SpoVG is a small bacterial protein annotated as a putative septation protein. The site for this antibody Fv lay across the target's N-terminal strands, an adjoining loop, and its C-terminal helix and tail.

Target sequence: MEVTEVRVFPVNEEKLKAYVTITFDDCFVVRDLKVINGNNGLFVAMPSKKRKDGTFKDTAHPLNNETRKMIEEKVLAEYEREIQRI

Starting Fv: VH: QVQLVESGGGVVRPGRSLRLSCAASGFTFNVLKENWVRQAPGKGLEWVAYILPDGNKIYYRDSVKGRFTISRDDSKNTLYLQMNSLRTEDTAVYYCARRQAKPPPEDFTYEYKVVWGLGTTVTVSS VL: DIVMTQSPLSLSVTPGEPASISCRSSQSLQTKVSKRDVDWYLQKPGHSPQLLIYLLSNRDSGVPDRFSGSGSGTEYTLKISRVEAEDVGVYYCMQTLHNPLTFGQGTKLEIK

Structure prediction before any mutation:
């Protein structure tokens, strides 16, 4: 499974930096990822839905740390490049 | 509506300096990037420099590096270009260009704006 | 520096007819994950440039749907399905993948 496109839509708020869409193997799209400015730097939040008890649950997420790290690295690299566009 | 207005252009001899300003007015979205782009008489567009608002990351085209300095004053919502050691090849209309975004949380309709100023003319001649 | 080469440099078009402008880059504008790093601008006579198409194929707000962008690799195209009098001006492509950001040399569109 490979990430074949990352689209970053910067919004540059204090915490929320961007919305992200990723495409796997040119055939599967996950929307509504986010680049967040956390206490320890930028990280990538998965798309999530608010539950009845007020907590959030990811609607799409990696099943292992290796995949989470790969997604985060590609998204954050593309975020840095995207904020350099005119 | 955001409006960008440049000022500070003029006619100067080679080796002199000018400082361009780009003042923003009206309602603004989150600023993502600010640029100077120039256009020599009868020629196409040439990117000159940009500055990012967070971290103050800056990039210059090679032909102006060391002579031009881009900066911004957030309190005045103003972008600057200090142009030193001006040469005849720097003669151009100088535009500021600003990239802005509005957060679209509910419907994911992303609004992406690039706003250009009106231009200010710099003429370098002896 | 990435060179963007536009073709043609000048177009004279009968109103209502289609127009097509090419832009070729000196190296691929695609990476493994970034595939949309071309924008298109229009500079109408006597005006500042204005954004037409961003991220390869997205029309800016207020741009009519007769404008479309496409391409991959080193070959990119702006199409106008039916040219109107208001479309007169100089069209520029711009690559946004590598610094320095570079424009094509421009394509002047005129009405016959």
């Amino acid at each position: 499974m490979e990430v074949t496109e990352v689209r970053v839509f910067p919004v540059n708020e204090e915490k929320l930096k961007a919305y992200v869409t990723i495409t796997f193997d040119d055939c599967f799209v996950v929307r509504d990822l986010k680049v967040i400015n956390g206490n320890n730097g930028l990280f990538v939040a998965m798309p999530s839905k608010k539950r009845k008890d007020g907590t959030f649950k990811d609607t799409a997420h990696p099943l292992n740390n290796e995949t989470r790290k790969m997604i985060e690295e590609k998204v954050l690299a593309e975020y840095e490049r995207e904020i350099q566009r005119i | 509506q955001v409006q960008l207005v440049e000022s500070g252009g003029g006619v100067v001899r080679p080796g002199r300096s000018l400082r361009l300003s780009c003042a923003a007015s009206g309602f603004t979205f989150n600023v993502l990037k600010e640029n100077w782009v120039r256009q020599a008489p009868g020629k196409g567009l040439e990117w000159v420099a940009y500055i990012l608002p967070d971290g103050n990351k800056i990039y210059y085209r090679d032909s102006v590096k060391g002579r031009f300095t881009i900066s911004r004053d957030d309190s005045k919502n103003t972008l600057y270009l200090q142009m030193n050691s001006l040469r005849t090849e720097d003669t151009a209309v100088y535009y500021c260009a600003r990239r802005q975004a509005k957060p679209p949380p509910e419907d994911f309709t992303y609004e992406y704006k690039v706003v250009w100023g009106l231009g200010t003319t710099v003429t370098v001649s002896s | 520096d990435i060179v963007m080469t536009q073709s043609p440099l000048s177009l004279s078009v009968t109103p209502g007819e289609p127009a097509s402008i090419s832009c070729r880059s000196s190296q691929s504008l695609q990476t493994k994950v970034s595939k949309r790093d071309v924008d298109w601008y229009l500079q109408k006579p006597g005006h500042s440039p204005q954004l037409l198409i961003y991220l390869l194929s997205n029309r800016d707000s207020g741009v009519p749907d007769r404008f479309s962008g496409s391409g991959s690799g080193t070959e990119y195209t702006l199409k106008i399905s039916r040219v109107e009098a208001e479309d007169v001006g100089v069209y520029y492509c711009m690559q946004t993948l590598h610094n320095p950001l570079t424009f094509g040399q421009g394509t002047k569109l005129e009405i016959k």

All structures and binding outcomes here are computer predictions, not measurements. Residues are numbered sequentially along each chain, without an antibody numbering scheme. In each round, a script made replacements in the parent, meaning the best design up to that point.

## Round 1

In heavy-chain Arg99Trp/light-chain Val33Met, the old arginine had formed a salt bridge with target Glu82 and rested against Arg85 and Ile86. The valine had lain along target Val3, Glu5 and Val6.

Carrying this pair, the Fv was probably a far weaker binder than the parent, which was kept. No reliable pose emerged. Losing the salt bridge may have hurt, but the two effects could not be separated.

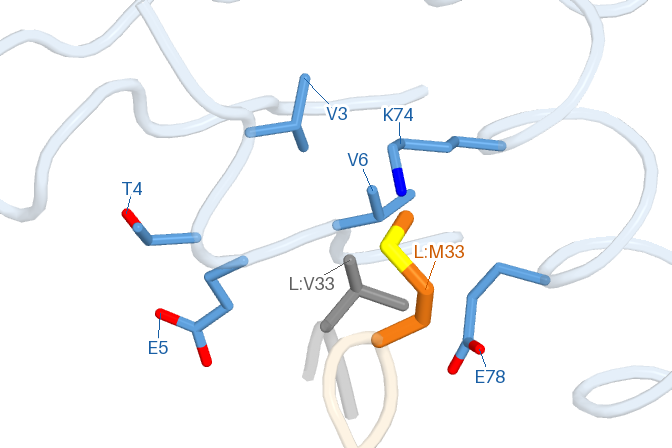
Light-chain Val33Met is overlaid on the parent's pose near target Val3, Glu5 and Val6, with the old side chain gray, the new one orange and target residues blue. Each close-up shows one of several predicted models, with close polar atoms joined by dashes; the description keeps to bonds found in a majority of the models.

## Round 2

Heavy-chain Tyr112Asp replaced a CDR-H3 tyrosine that had only grazed target Arg85.

The predicted consequence was strengthened binding, and the variant became the parent. The aspartate formed a salt bridge with target Arg85, although it also sat near the like-charged Glu82. Elsewhere, heavy-chain Asp54 paired with target Lys17, while heavy-chain Lys57 lost its bridge to target Glu80. A small acid probably suited the neighboring arginine better than a barely engaged ring.

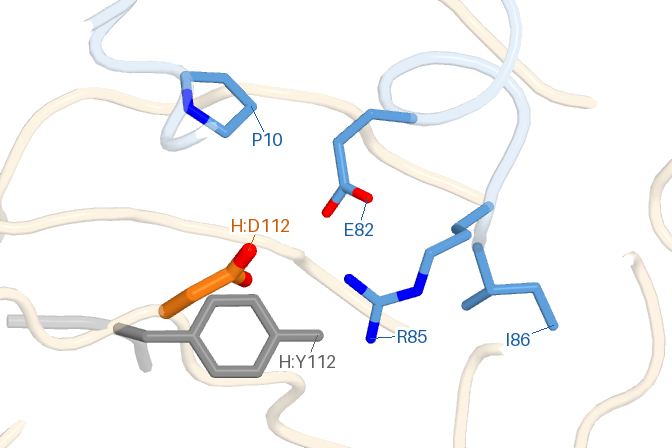
Heavy-chain Tyr112Asp is shown with target Glu82, Arg85 and Ile86.

## Round 3

Heavy-chain Asn30Tyr/light-chain Asn99Thr changed two hydrogen-bonding residues. The first had reached the backbone of target Val11 from CDR-H1, and the second had reached target Gln84 from CDR-L3.

This variant was predicted to underperform the parent in binding and was dropped. Disrupted hydrogen bonds are a possible cause, but its placement was too uncertain to tell.

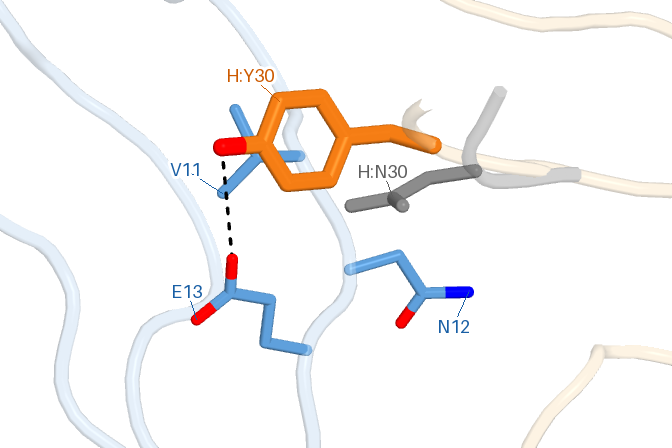
Heavy-chain Asn30Tyr is shown with target Val11, Asn12 and Glu13.

## Round 4

Before heavy-chain Ala101Val/light-chain Asp37Tyr, the CDR-H3 alanine had scarcely reached target Pro10, and the CDR-L1 aspartate had formed a salt bridge with target Arg81.

Placed in the parent, the pair shifted computed binding favorably and was carried forward. The valine met target Val11, while the tyrosine lay against target Arg81 and hydrogen-bonded to Glu78. The added packing and hydrogen bond may have outweighed the lost salt bridges, which included that between heavy-chain Asp112 and target Arg85.

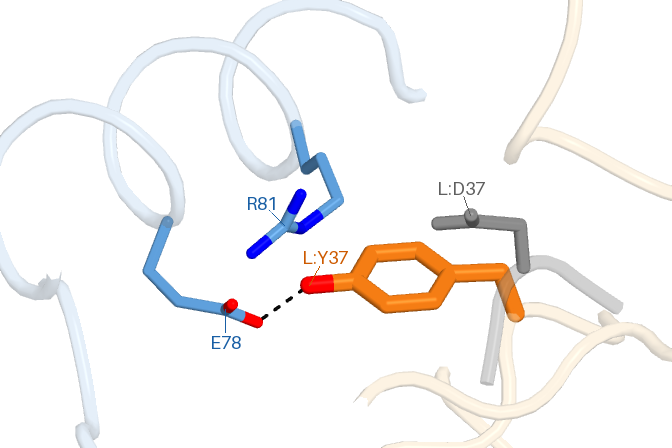
Light-chain Asp37Tyr is shown with target Glu78 and Arg81.

## Round 5

Heavy-chain Arg99Lys/light-chain Tyr37Arg replaced the arginine that held target Glu82 by both side chain and backbone, and the tyrosine spanning target Glu78 and Arg81.

Next to the parent, this variant was expected to bind worse, so it was discarded. The lysine kept the salt bridge but lost the backbone hydrogen bond and the packing against target Arg85. The new light-chain arginine paired with target Glu78 and Glu82, yet put positive charge near Arg85. Charge pairing alone apparently could not substitute for fit.

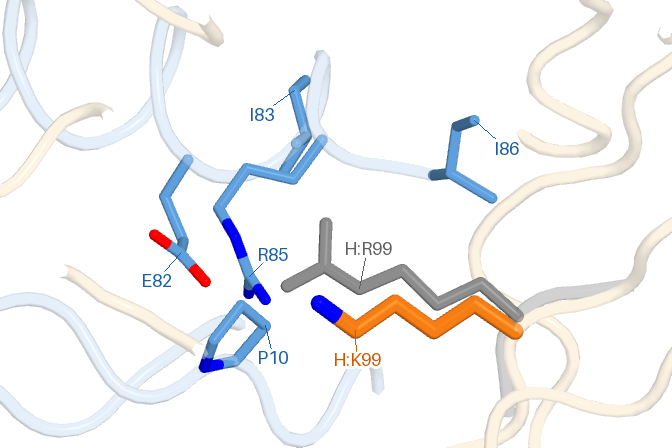
Heavy-chain Arg99Lys is shown with target Glu82, Arg85 and Ile86.

## Round 6

Heavy-chain Arg99Pro/light-chain His98Gln changed the same partner of target Glu82, along with a CDR-L3 histidine that had only brushed target Gln84.

With these replacements, the Fv was probably a much weaker binder, and the parent stayed. There was no trustworthy pose to inspect. Proline cannot form a salt bridge and restricts the backbone, so it may have disturbed both the contact and the shape of CDR-H3.

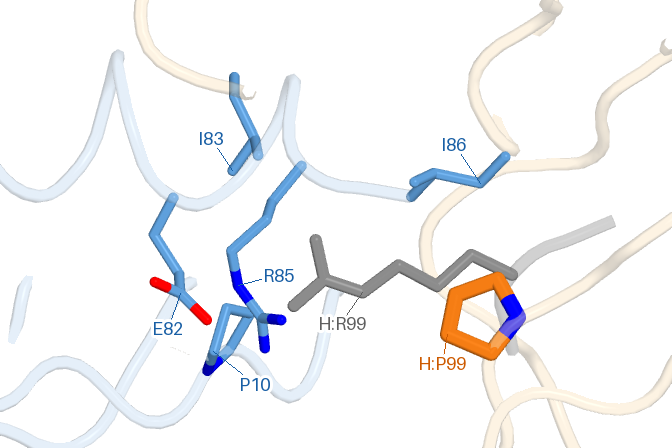
Heavy-chain Arg99Pro is shown with target Glu82, Arg85 and Ile86.

## Round 7

Heavy-chain Arg99His/light-chain Lys35Arg replaced that arginine again. The CDR-L1 lysine had bonded to the backbone of target Val6 and paired with Glu78.

The computed consequence was greatly weakened binding, and neither change was kept. The complex could not be modelled with confidence. Histidine, being shorter and mostly neutral, probably could not reproduce the arginine's interactions, though the light-chain change may also have contributed.

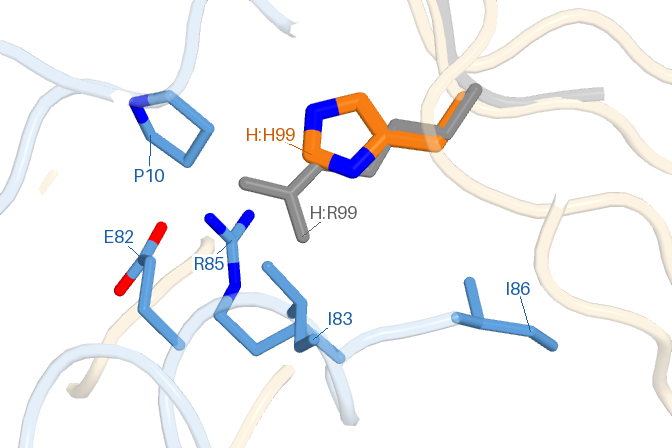
Heavy-chain Arg99His is overlaid on the parent's pose near target Glu82, Arg85 and Ile86.

## Round 8

Heavy-chain Val101Gly/Asp112Glu altered the valine touching target Val11 and the aspartate lying near target Glu82.

The resulting Fv underperformed the parent in predicted binding and was set aside. Glycine made no lasting contact. Glutamate formed a salt bridge with target Arg85 but remained near Glu82, and light-chain Tyr54 lost its packing against target Arg85. The restored bridge was apparently too little to offset the lost packing.

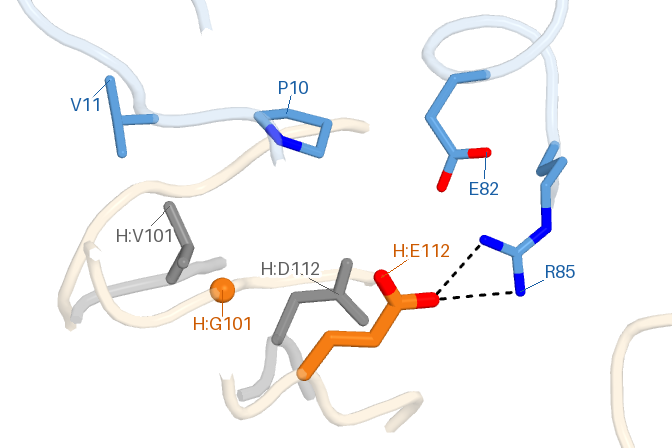
Heavy-chain Val101Gly/Asp112Glu is shown with target Pro10, Val11, Glu82 and Arg85.

## Round 9

In heavy-chain Pro103Ile/light-chain Asn99Leu, the CDR-H3 proline had made only glancing contact with target Glu13, while the asparagine had hydrogen-bonded to target Gln84.

These replacements shifted modelled binding favorably, giving a new parent. Leucine rested against target Gln84, suggesting that nonpolar contact could stand in for the hydrogen bond. Isoleucine found no steady partner, but nearby heavy-chain Pro105 gained contact with target Tyr19, perhaps because the loop settled differently.

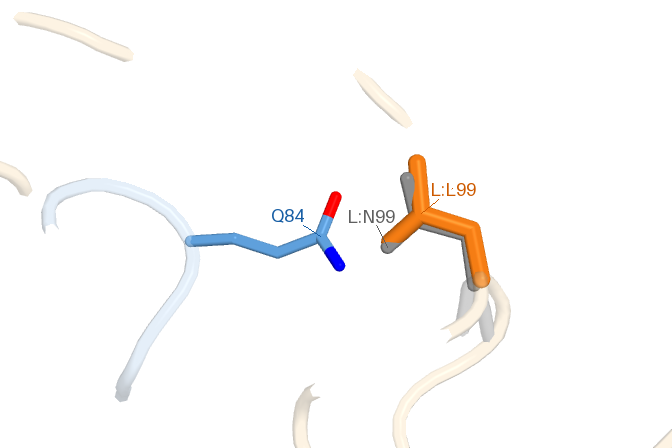
Light-chain Asn99Leu is shown with target Gln84.

## Round 10

Heavy-chain Pro53Phe/Pro104Asp replaced a CDR-H2 proline that had skimmed target Asn12 and a CDR-H3 proline with no stable target contact.

Compared with the parent, this variant was predicted to bind better, and it took over. Neither new side chain added a contact, so their own interactions do not explain the gain. An indirect effect on the loops is plausible, since heavy-chain Ile103 now reached target Tyr19 and heavy-chain Tyr50 met target Gln84.

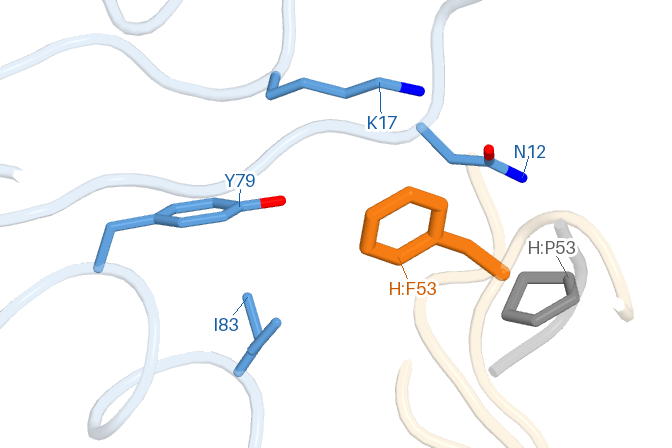
Heavy-chain Pro53Phe is shown with target Asn12, Lys17, Tyr79 and Ile83.

## Round 11

Heavy-chain Leu52Val/light-chain Tyr37Ser shortened two side chains. The CDR-H2 leucine had hardly touched target Ile83, while the tyrosine had bonded to target Glu78 and lain against Arg81 and Arg85.

Carrying both, the Fv was probably a weaker binder than the parent and was not kept. Valine made firmer contact with target Ile83, but serine only grazed Arg81. It was likely too short to cover the helix as tyrosine had.

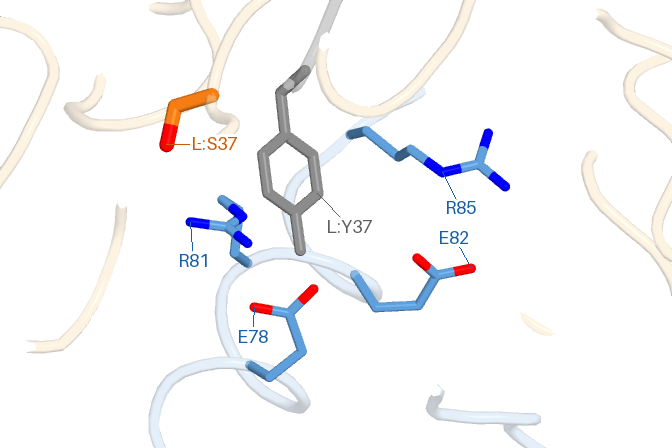
Light-chain Tyr37Ser is shown with target Glu78, Arg81 and Arg85.

## Round 12

Heavy-chain Tyr50Leu/Asp54Asn fell within CDR-H2. The tyrosine had leaned on target Gln84, and the aspartate had lightly touched target Asn12 and Lys17.

The predicted consequence was sharply weakened binding, so the parent remained. Leucine barely reached target Gln84, and asparagine held no contact. Light-chain Thr96 and Leu101 also lost interactions with target Gln84, suggesting a wider loosening around the tail, although the lost negative charge may have mattered too.

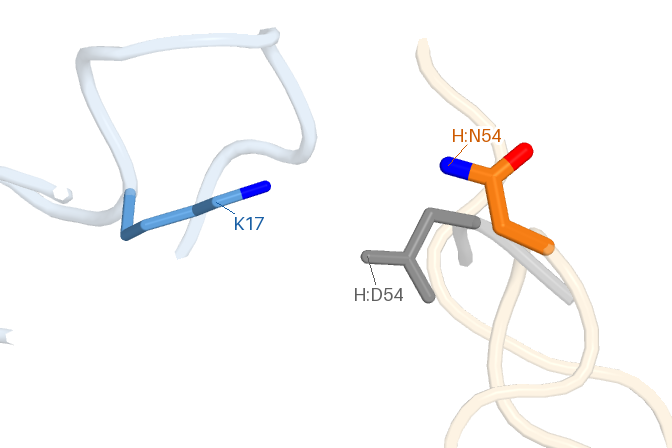
Heavy-chain Asp54Asn is shown with target Lys17.

## Round 13

In heavy-chain Lys33Ala/light-chain Tyr37Asp, the CDR-H1 lysine had hydrogen-bonded to the backbone of target Ile83, Gln84 and Arg85. The tyrosine had contacted target Glu78, Arg81 and Arg85.

This Fv fell short of the parent in computed binding and was dropped. Alanine made no steady contact, and aspartate recovered its original bridge to target Arg81 without the tyrosine's other interactions. Losing either the backbone bonds or the ring could account for the decline.

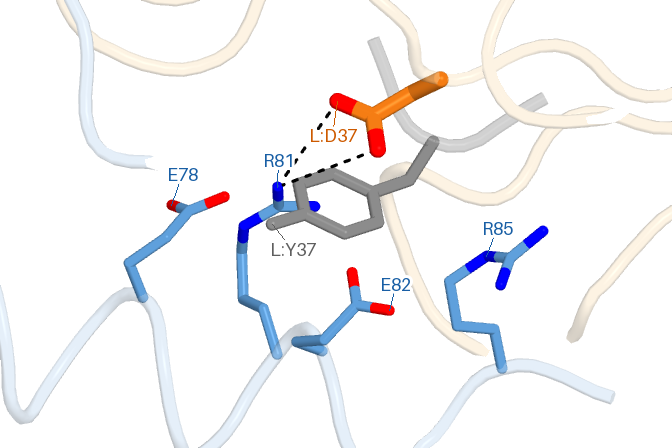
Light-chain Tyr37Asp is shown with target Glu78, Arg81 and Arg85.

## Round 14

Before heavy-chain Leu32Met/Tyr110Phe, the CDR-H1 leucine had sat against target Pro10 and Val11. The CDR-H3 tyrosine had covered target Phe9 and Pro10, hydrogen-bonding to the latter's backbone.

Introduced into the parent, the pair shifted predicted binding unfavorably and was discarded. Methionine touched target Pro10, Asn12 and Ile83 but left Val11. Phenylalanine met target Phe9 and Tyr19 but lacked the hydroxyl for the backbone bond. These conservative changes probably loosened the fit around target Pro10 and Val11.

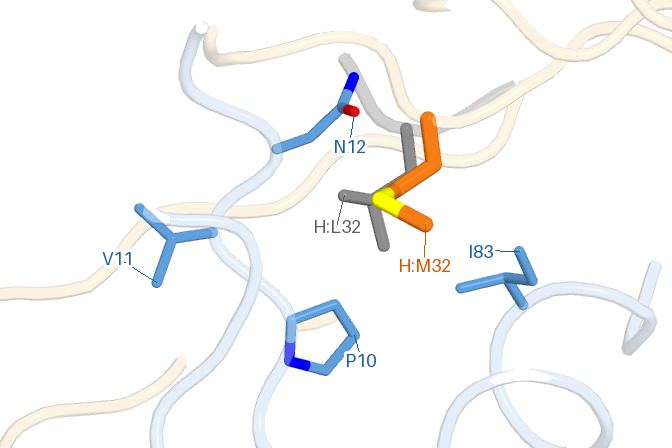
Heavy-chain Leu32Met is shown with target Pro10, Val11, Asn12 and Ile83.

## Round 15

In heavy-chain Asn30Asp/light-chain Lys35Phe, the asparagine had touched target Val11 and Asn12, bonding to the latter's backbone. The lysine had bonded to the backbone of target Val6 and paired with Glu82.

Beside the parent, this variant was expected to bind worse, and it was not kept. Aspartate retained only packing against target Asn12, and phenylalanine had no lasting contact. Both replacements removed side-chain hydrogen-bond donors, a plausible reason for the loss.

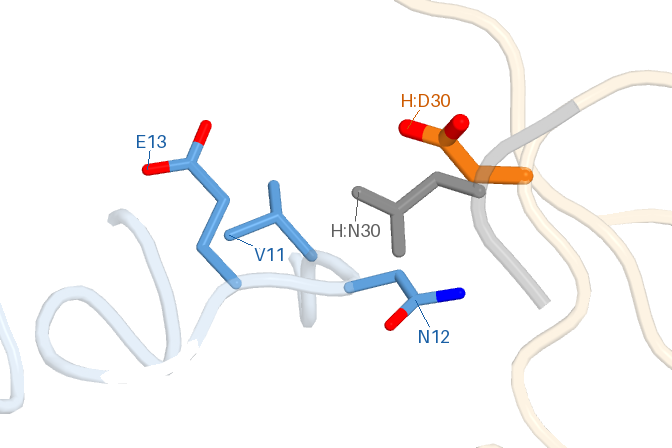
Heavy-chain Asn30Asp is shown with target Val11, Asn12 and Glu13.

## What the predictions favor

The best design came from round 10. It carried heavy-chain Pro53Phe/Ala101Val/Pro103Ile/Pro104Asp/Tyr112Asp and light-chain Asp37Tyr/Asn99Leu. Its predicted binding was far better than the starting Fv's, with moderate confidence in the modelled interface.

Final Fv: VH: QVQLVESGGGVVRPGRSLRLSCAASGFTFNVLKENWVRQAPGKGLEWVAYILFDGNKIYYRDSVKGRFTISRDDSKNTLYLQMNSLRTEDTAVYYCARRQVKIDPEDFTYEDKVVWGLGTTVTVSS VL: DIVMTQSPLSLSVTPGEPASISCRSSQSLQTKVSKRYVDWYLQKPGHSPQLLIYLLSNRDSGVPDRFSGSGSGTEYTLKISRVEAEDVGVYYCMQTLHLPLTFGQGTKLEIK

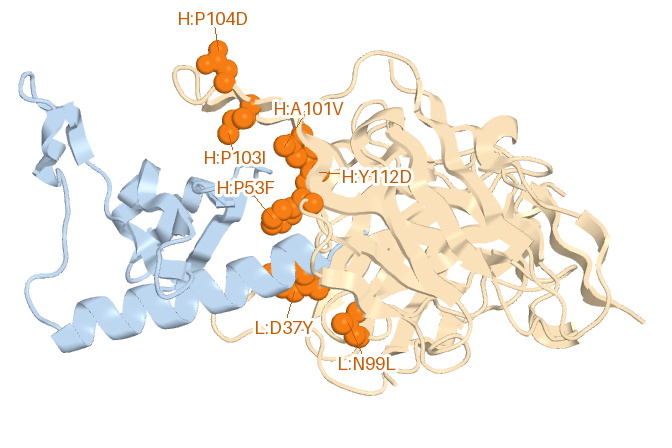
The final complex is shown with the target pale blue, the Fv pale orange and side chains that differ from the start as orange spheres.

Only heavy-chain Tyr112Asp was tested alone, so the other preferences are inferred from paired replacements and contacts.

At the target's helix and tail, the predictions favor arginine at heavy-chain 99 for target Glu82, lysine at heavy-chain 33 for the target backbone, and a small acid at heavy-chain 112 near target Arg85. They favor tyrosine at light-chain 37, where it can both hydrogen-bond to target Glu78 and lie against the target's arginines. Heavy-chain Tyr50 and light-chain Leu99 supply packing around target Gln84.

Along the target's strand and loop, they favor nonpolar side chains at heavy-chain 32, 101 and 103 around target Val11. They also favor hydrogen-bond donors to the target backbone, as in heavy-chain Asn30 and Tyr110 and light-chain Lys35.

The changes to avoid are replacing heavy-chain Arg99, even with lysine, trading the contacting tyrosines for smaller or charged residues, and removing donors to the target backbone. In these predictions, an added salt bridge did not rescue variants that gave up packing and hydrogen bonds.